User: The target is a Uma2 family endonuclease (restriction endonuclease fold) from Verrucomicrobiota, possibly a single domain of it: MSEAYEEVIQGEMVSRRPPPLAHETLVNRLHALVATALGPNAALQLLPPRASLQLADDCVLRPDLTVVRTAPELAGSARLYLVAEVLLPGDHHLDTFVKKQLWSDLRLPRLWMVDPRYLNVEVYGLGEYGFTLEDILAHHHPLTDPELPGLGCSMDELFARL

The starting binder is a nanobody, numbered sequentially along its chain: EVKLVESGGGLVQPGGSLRLSCAASGSISSLIRVGWYRQTPGKQRDLVADIFLGEVISYGDSVKGRFTISRDNTKNTVYLQMNSLKPEDTAVYYCYGENIRGNEYWGQGTQVTVSS

A model of the two together, with the target as the first chain:
Amino acid sequence: MSEAYEEVIQGEMVSRRPPPLAHETLVNRLHALVATALGPNAALQLLPPRASLQLADDCVLRPDLTVVRTAPELAGSARLYLVAEVLLPGDHHLDTFVKKQLWSDLRLPRLWMVDPRYLNVEVYGLGEYGFTLEDILAHHHPLTDPELPGLGCSMDELFARL
Amino acid sequence: EVKLVESGGGLVQPGGSLRLSCAASGSISSLIRVGWYRQTPGKQRDLVADIFLGEVISYGDSVKGRFTISRDNTKNTVYLQMNSLKPEDTAVYYCYGENIRGNEYWGQGTQVTVSS
């Protein structure tokens, strides 16, 4: 059963409505796909859905999917690798832009913005000046990542029967 | 700026338990990684346990299953519960923190001695 949850963004508490079943189904599919692609004891670790990430005093984020590096020698935000956000029905565009900017400021290498309304995934990589949109995946386009070589689900498969 | 102060060390018999506390001056919520290292004379500091992002817990191989790390943001404290202590756990234990920019904060250390 999904529940409402809260994030703290720039010191402001942001309440998120309980995600609908279709949203949670998609989150669970993404987690299964990534867990399979990671395998056991990888250099990467998949966190639970909406894990409460204490990033700073004034920033607590709860992304739908988070992958971190396990290397203890990496400092600070360098251990962050991938976040995926599945857009909720009624999400305001400003909230989406604010969250993308936050992840970009934290130097997150990979961001997936998953949009069940348009049945697509925007893939962002980190460039010199912030996020660069690397691809918009739709239809038969596969979901891939350089550090997740077993990944390859098409968008048709990802968004099937929602 | 964060200053870390350990407490709870001491002498304990093999098989015993101790609980270490690390109080932070300043918000422990500002630290993306908090944890414990230990050091025996003549050796490098070894990771005992840490919490990354408030979620990802790691343990050193020699303490896994015996030690439990936790944090309490409201008390601004990190804990290390050490059970089934062995003589090889004898060391100075250091509280450690790291902010998102990679700045490191170390406590002064607390001695744990496991001996008959």

How does it sit on the target?

Reply: All three CDRs take part. In CDR1, Ser27 hydrogen-bonds to target Asp57. CDR2 lies against a largely hydrophobic patch that includes target Leu47, Leu53, Val68 and Leu80, while CDR3 reaches target Ala75, Gly76, Ser77 and Leu106. The structures are computed, and every binding change comes from a prediction model's assessment of the interface, not from measurement.

User: What does G102I do?

Reply: Gly102, in the binder's CDR3, only grazes target Ala75 and Gly76. Predicted affinity is essentially unchanged, so the starting design stays. The isoleucine just brushes target Ser77, suggesting that this position is too peripheral for the added bulk to help.

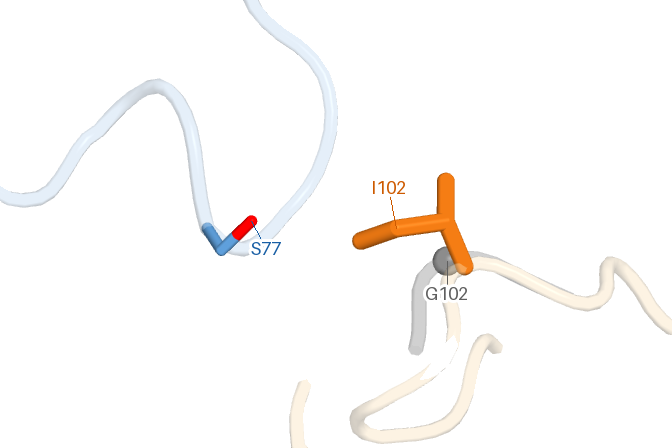
G102I near target Ser77, with the old binder overlaid on the new pose, the old side chain gray, the new one orange and target residues blue. The close-ups each come from a single predicted structure, whose polar contacts are dashed; some don't hold up in repeat predictions, and the text doesn't count them.

User: And F52W+G102L?

Reply: Binder Phe52, in CDR2, rests against target Val68 and Arg79, while Gly102 sits at the fringe. Predicted affinity falls sharply, and no reliable pose emerges. Tryptophan may be too large for the site, though the two substitutions cannot be separated here.

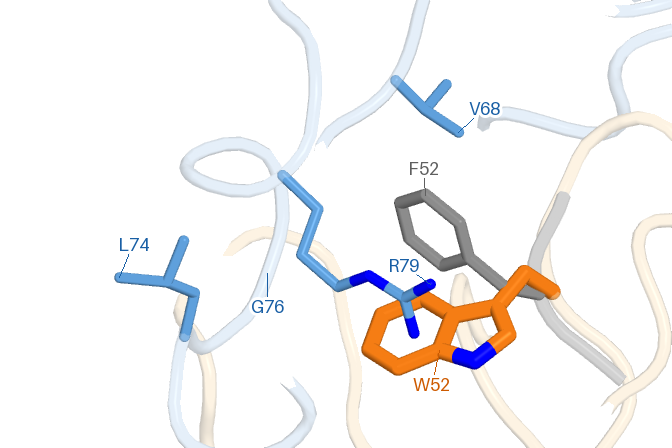
F52W overlaid on the earlier pose, with target Val68, Leu74, Gly76 and Arg79.

User: What about F52A?

Reply: This removes the ring that meets target Val68 and Arg79. It is predicted to diminish binding greatly. The binder can no longer be placed with confidence, probably because a methyl group leaves the ring's space empty.

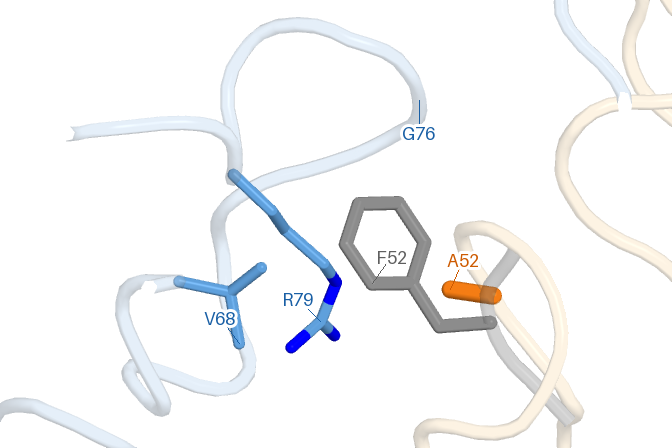
F52A with target Val68, Gly76 and Arg79.

User: How does L53Q+V56Y fare?

Reply: Binder Leu53 touches target Leu53 and Leu80 and forms a backbone-to-backbone hydrogen bond with target Gln54. Binder Val56 contacts target Leu47. The predicted effect is strongly negative, leaving the pose uncertain. A polar glutamine among leucines, a bulky tyrosine, or both could be responsible.

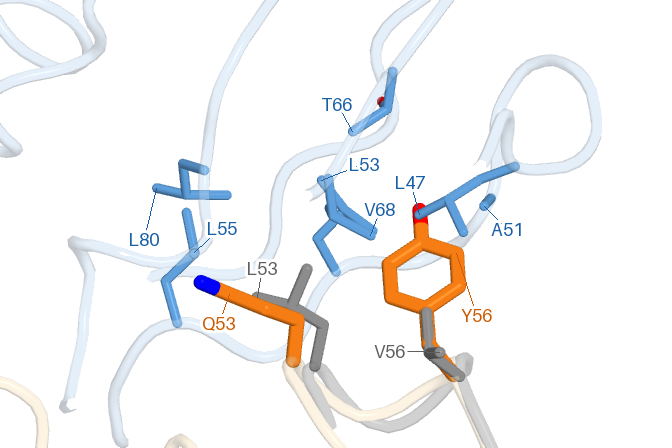
L53Q+V56Y overlaid on the earlier pose, with target residues including Leu47, Leu53 and Leu80.

User: What happens with F52E?

Reply: The phenylalanine beside target Val68 and Arg79 becomes an acid. Predicted affinity decreases steeply, with no dependable pose. Glutamate could in principle pair with the arginine, but that apparently cannot replace the ring's nonpolar packing.

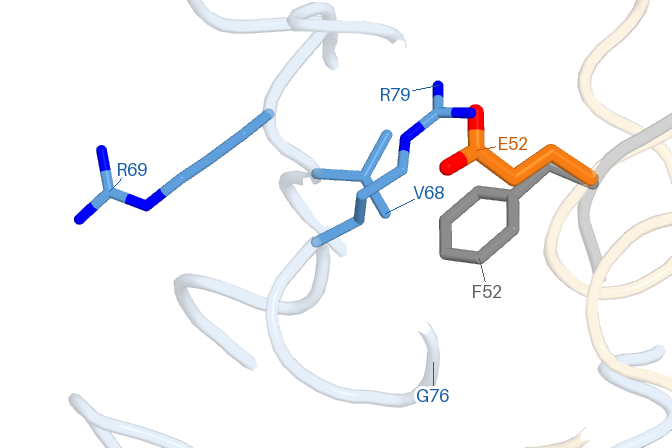
F52E overlaid on the earlier pose, with target Val68, Arg69, Gly76 and Arg79.

User: And E98V?

Reply: Glu98, in the binder's CDR3, lies against target Ala75 and hydrogen-bonds to the backbone of target Gly76. Predicted affinity falls, and the placement becomes unreliable. Valine's side chain cannot form that bond, which may explain the loss.

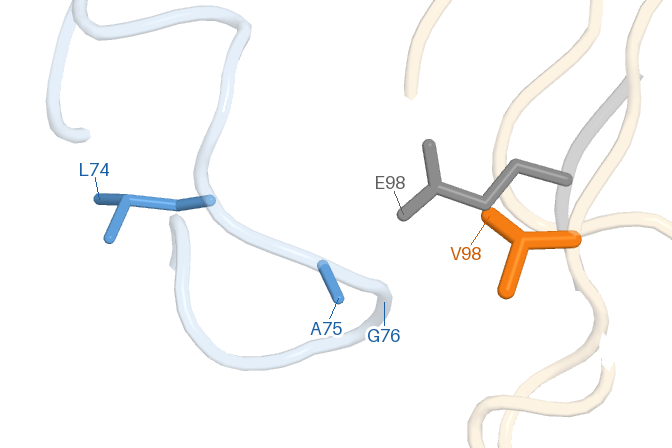
E98V with target Leu74, Ala75 and Gly76.

User: What does S30T do?

Reply: Ser30, in the binder's CDR1, lightly touches target Ala56 and Asp57. The substitution is predicted to diminish binding, and gives no trustworthy pose. Such faint contacts explain little, though a branched side chain may crowd the loop.

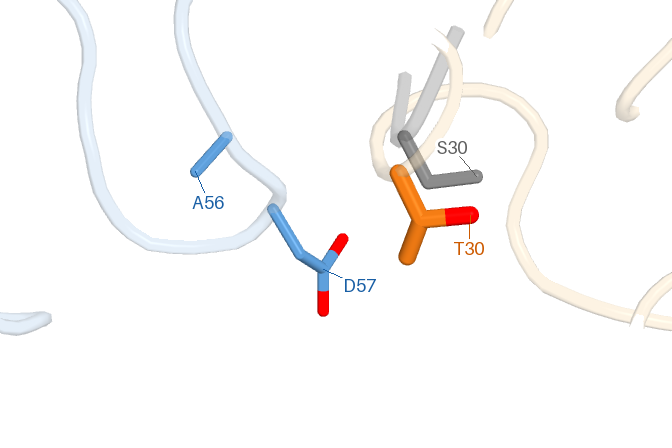
S30T with target Ala56 and Asp57.

User: How about I32L+V34I?

Reply: Both are in the binder's CDR1, where Ile32 contacts target Gly76 and Val34 has no consistent partner on the target. Predicted affinity rises, making this the best design so far.

Leu32 now spans target Leu55, Gly76 and Ser77, while Ile34 still makes no lasting contact. Binder Phe52 gains target Leu80 and binder Leu47 meets target Pro72, although binder Ile100 leaves target Ser77. Leucine's shape may fit better, but Ile34 could also help from within the fold, so the credit belongs to the pair.

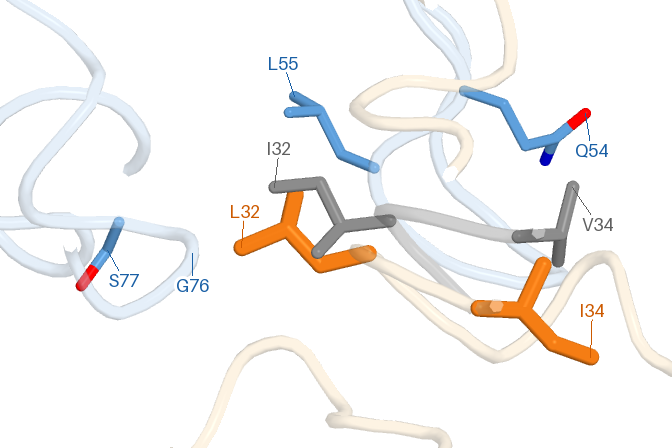
I32L+V34I with target Gln54, Leu55, Gly76 and Ser77.

User: What does S30Y do on that background?

Reply: Binder Ser30 now sits against target Asp57. The predicted effect is heavily negative, and no convincing pose is found. As with threonine, the likely problem is limited room, which a large ring would strain further.

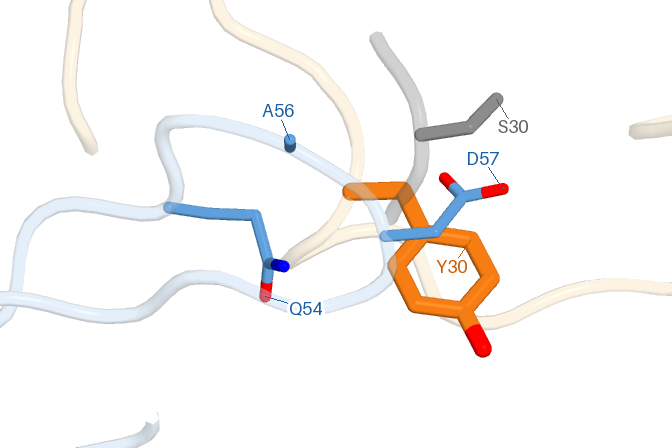
S30Y with target Gln54, Ala56 and Asp57.

User: And I100K?

Reply: Ile100, in the binder's CDR3, contacts target Leu106. Lysine is predicted to boost binding and joins Leu32 and Ile34 in the best design so far.

It keeps target Leu106 and adds target Ala56. Binder Leu32 also reaches target Leu106 and binder Glu55 meets target Leu53, while binder Leu53 loses target Leu55. No salt bridge appears for the lysine, so its long aliphatic stem may matter more than its charge.

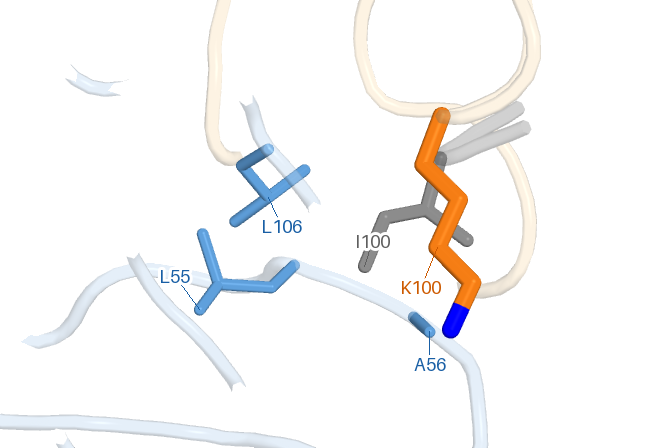
I100K with target Leu55, Ala56 and Leu106.

User: What about F52L+L53F?

Reply: At this stage binder Phe52 touches target Val68, Gly76, Arg79 and Leu80. Binder Leu53 still contacts target Leu53 and Leu80 and bonds to the Gln54 backbone. With the two swapped, predicted affinity decreases.

Phe53 preserves its predecessor's contacts and adds target Leu55, but Leu52 loses target Val68 and Leu80. Binder Arg33 also shifts from target Arg79 toward Pro72 and Gly76. Thinner packing at position 52 is a plausible cause, though this variant does not isolate it.

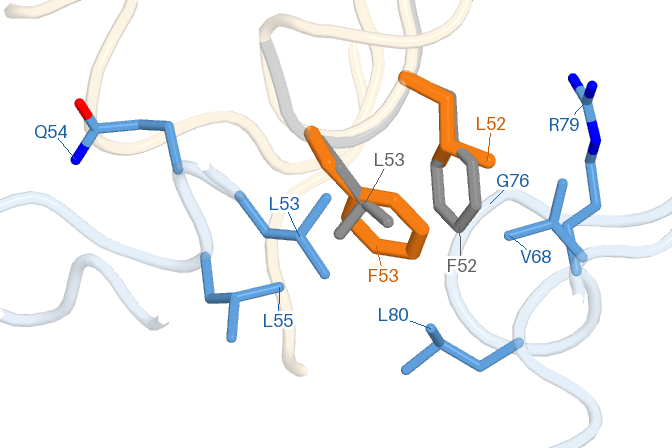
F52L+L53F with target Leu53, Gln54, Leu55, Val68, Gly76, Arg79 and Leu80.

User: How does R33Y fare?

Reply: Binder Arg33 lies against target Arg79, putting two positive charges close together. The predicted effect is negative. Tyrosine contacts target Gly76 and Arg79 and hydrogen-bonds to the Gly76 backbone, but binder Asp50 loses its salt bridge to Arg79. Binder Leu32 and Leu47 also lose target Leu106 and Pro72, respectively. Those losses seem to outweigh any relief of charge repulsion.

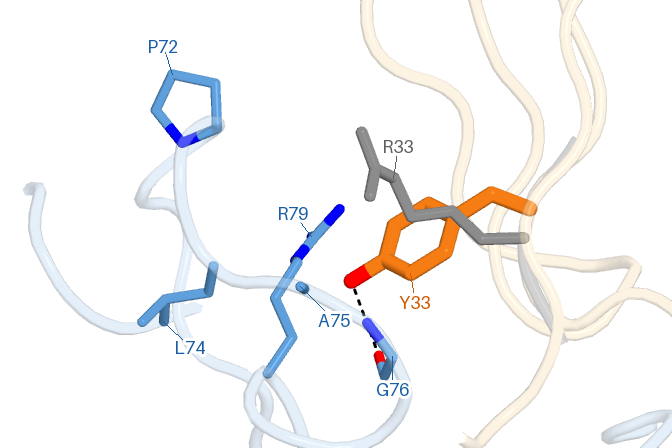
R33Y with target Pro72, Leu74, Ala75, Gly76 and Arg79.

User: And S30V?

Reply: In the best design so far, binder Ser30 hydrogen-bonds through its backbone to target Asp57. Predicted affinity falls. Valine touches Asp57 without that bond, and binder Lys100 loses target Ala56. Together with threonine and tyrosine, this suggests that larger side chains disturb the loop's seating.

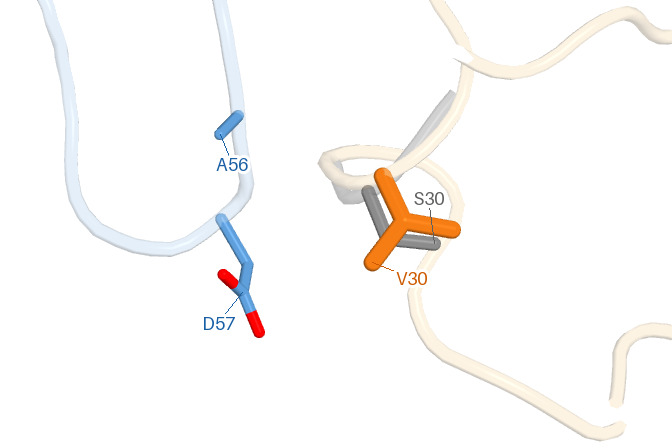
S30V with target Ala56 and Asp57.

User: What does F52L do alone?

Reply: It replaces the ring contacting target Val68, Gly76, Arg79 and Leu80 while leaving binder Leu53 in place. Predicted affinity decreases drastically, and the pose is unresolved. Hydrophobicity alone seems insufficient here. Since the loss is milder in F52L+L53F, Phe53 appears to compensate in part.

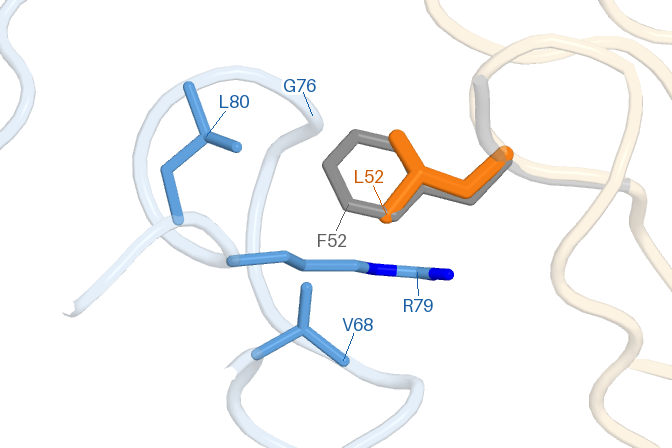
F52L overlaid on the earlier pose, with target Val68, Gly76, Arg79 and Leu80.

User: What about E55I?

Reply: Glu55, in the binder's CDR2, touches target Ala51 and Leu53. Predicted affinity increases, and this becomes the best design so far. Isoleucine keeps only target Leu53, and binder Leu32 loses target Leu106, so added contacts do not explain the gain. A nonpolar side chain probably suits that leucine better than a carboxylate does.

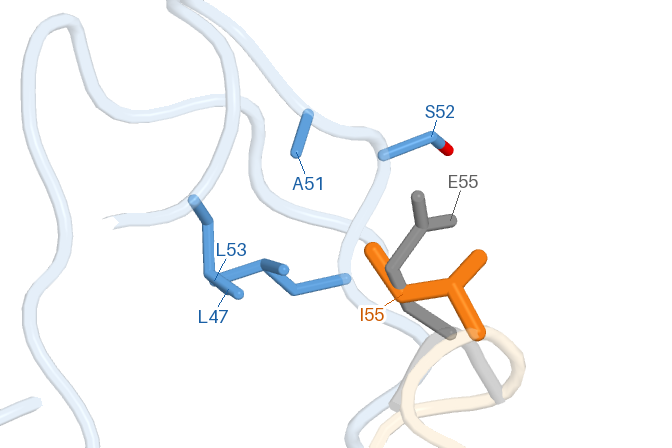
E55I with target Leu47, Ala51, Ser52 and Leu53.

User: Which design is best overall?

Reply: The one carrying I32L+V34I+E55I+I100K. It has a confidently modelled interface and is predicted to bind far better than the starting design: EVKLVESGGGLVQPGGSLRLSCAASGSISSLLRIGWYRQTPGKQRDLVADIFLGIVISYGDSVKGRFTISRDNTKNTVYLQMNSLKPEDTAVYYCYGENKRGNEYWGQGTQVTVSS

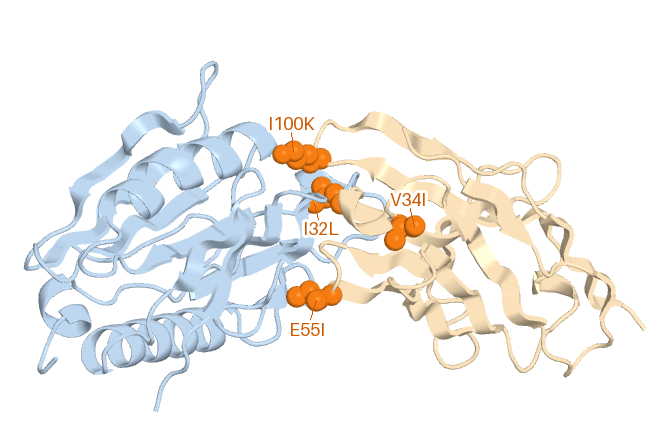
The whole final complex, with the target pale blue, the binder pale orange and the side chains that differ from the start as orange spheres.

User: What does this target want from a binder?

Reply: The predictions favor a closely fitted, nonpolar CDR2. Phe52 is central, covering target Val68, Gly76, Arg79 and Leu80. Binder Leu53, Ile55 and Val56 extend that surface over target Leu47, Leu53 and Leu80, with a backbone bond to target Gln54.

Around this core, they favor Leu32 paired with Ile34, a long lysine at binder position 100 near target Ala56, and a small serine at position 30 beside target Asp57. They also favor keeping Glu98 for its bond to the target Gly76 backbone, and Arg33 alongside the salt bridge from binder Asp50 to target Arg79. Isoleucine at binder position 102 brings no predicted benefit.

The changes to avoid, on these predictions, are shrinking or charging Phe52, enlarging Ser30, removing the acid at position 98 and replacing Arg33 with tyrosine. Trp52, Gln53 and Tyr56 are also suspect, though each appears only alongside another substitution.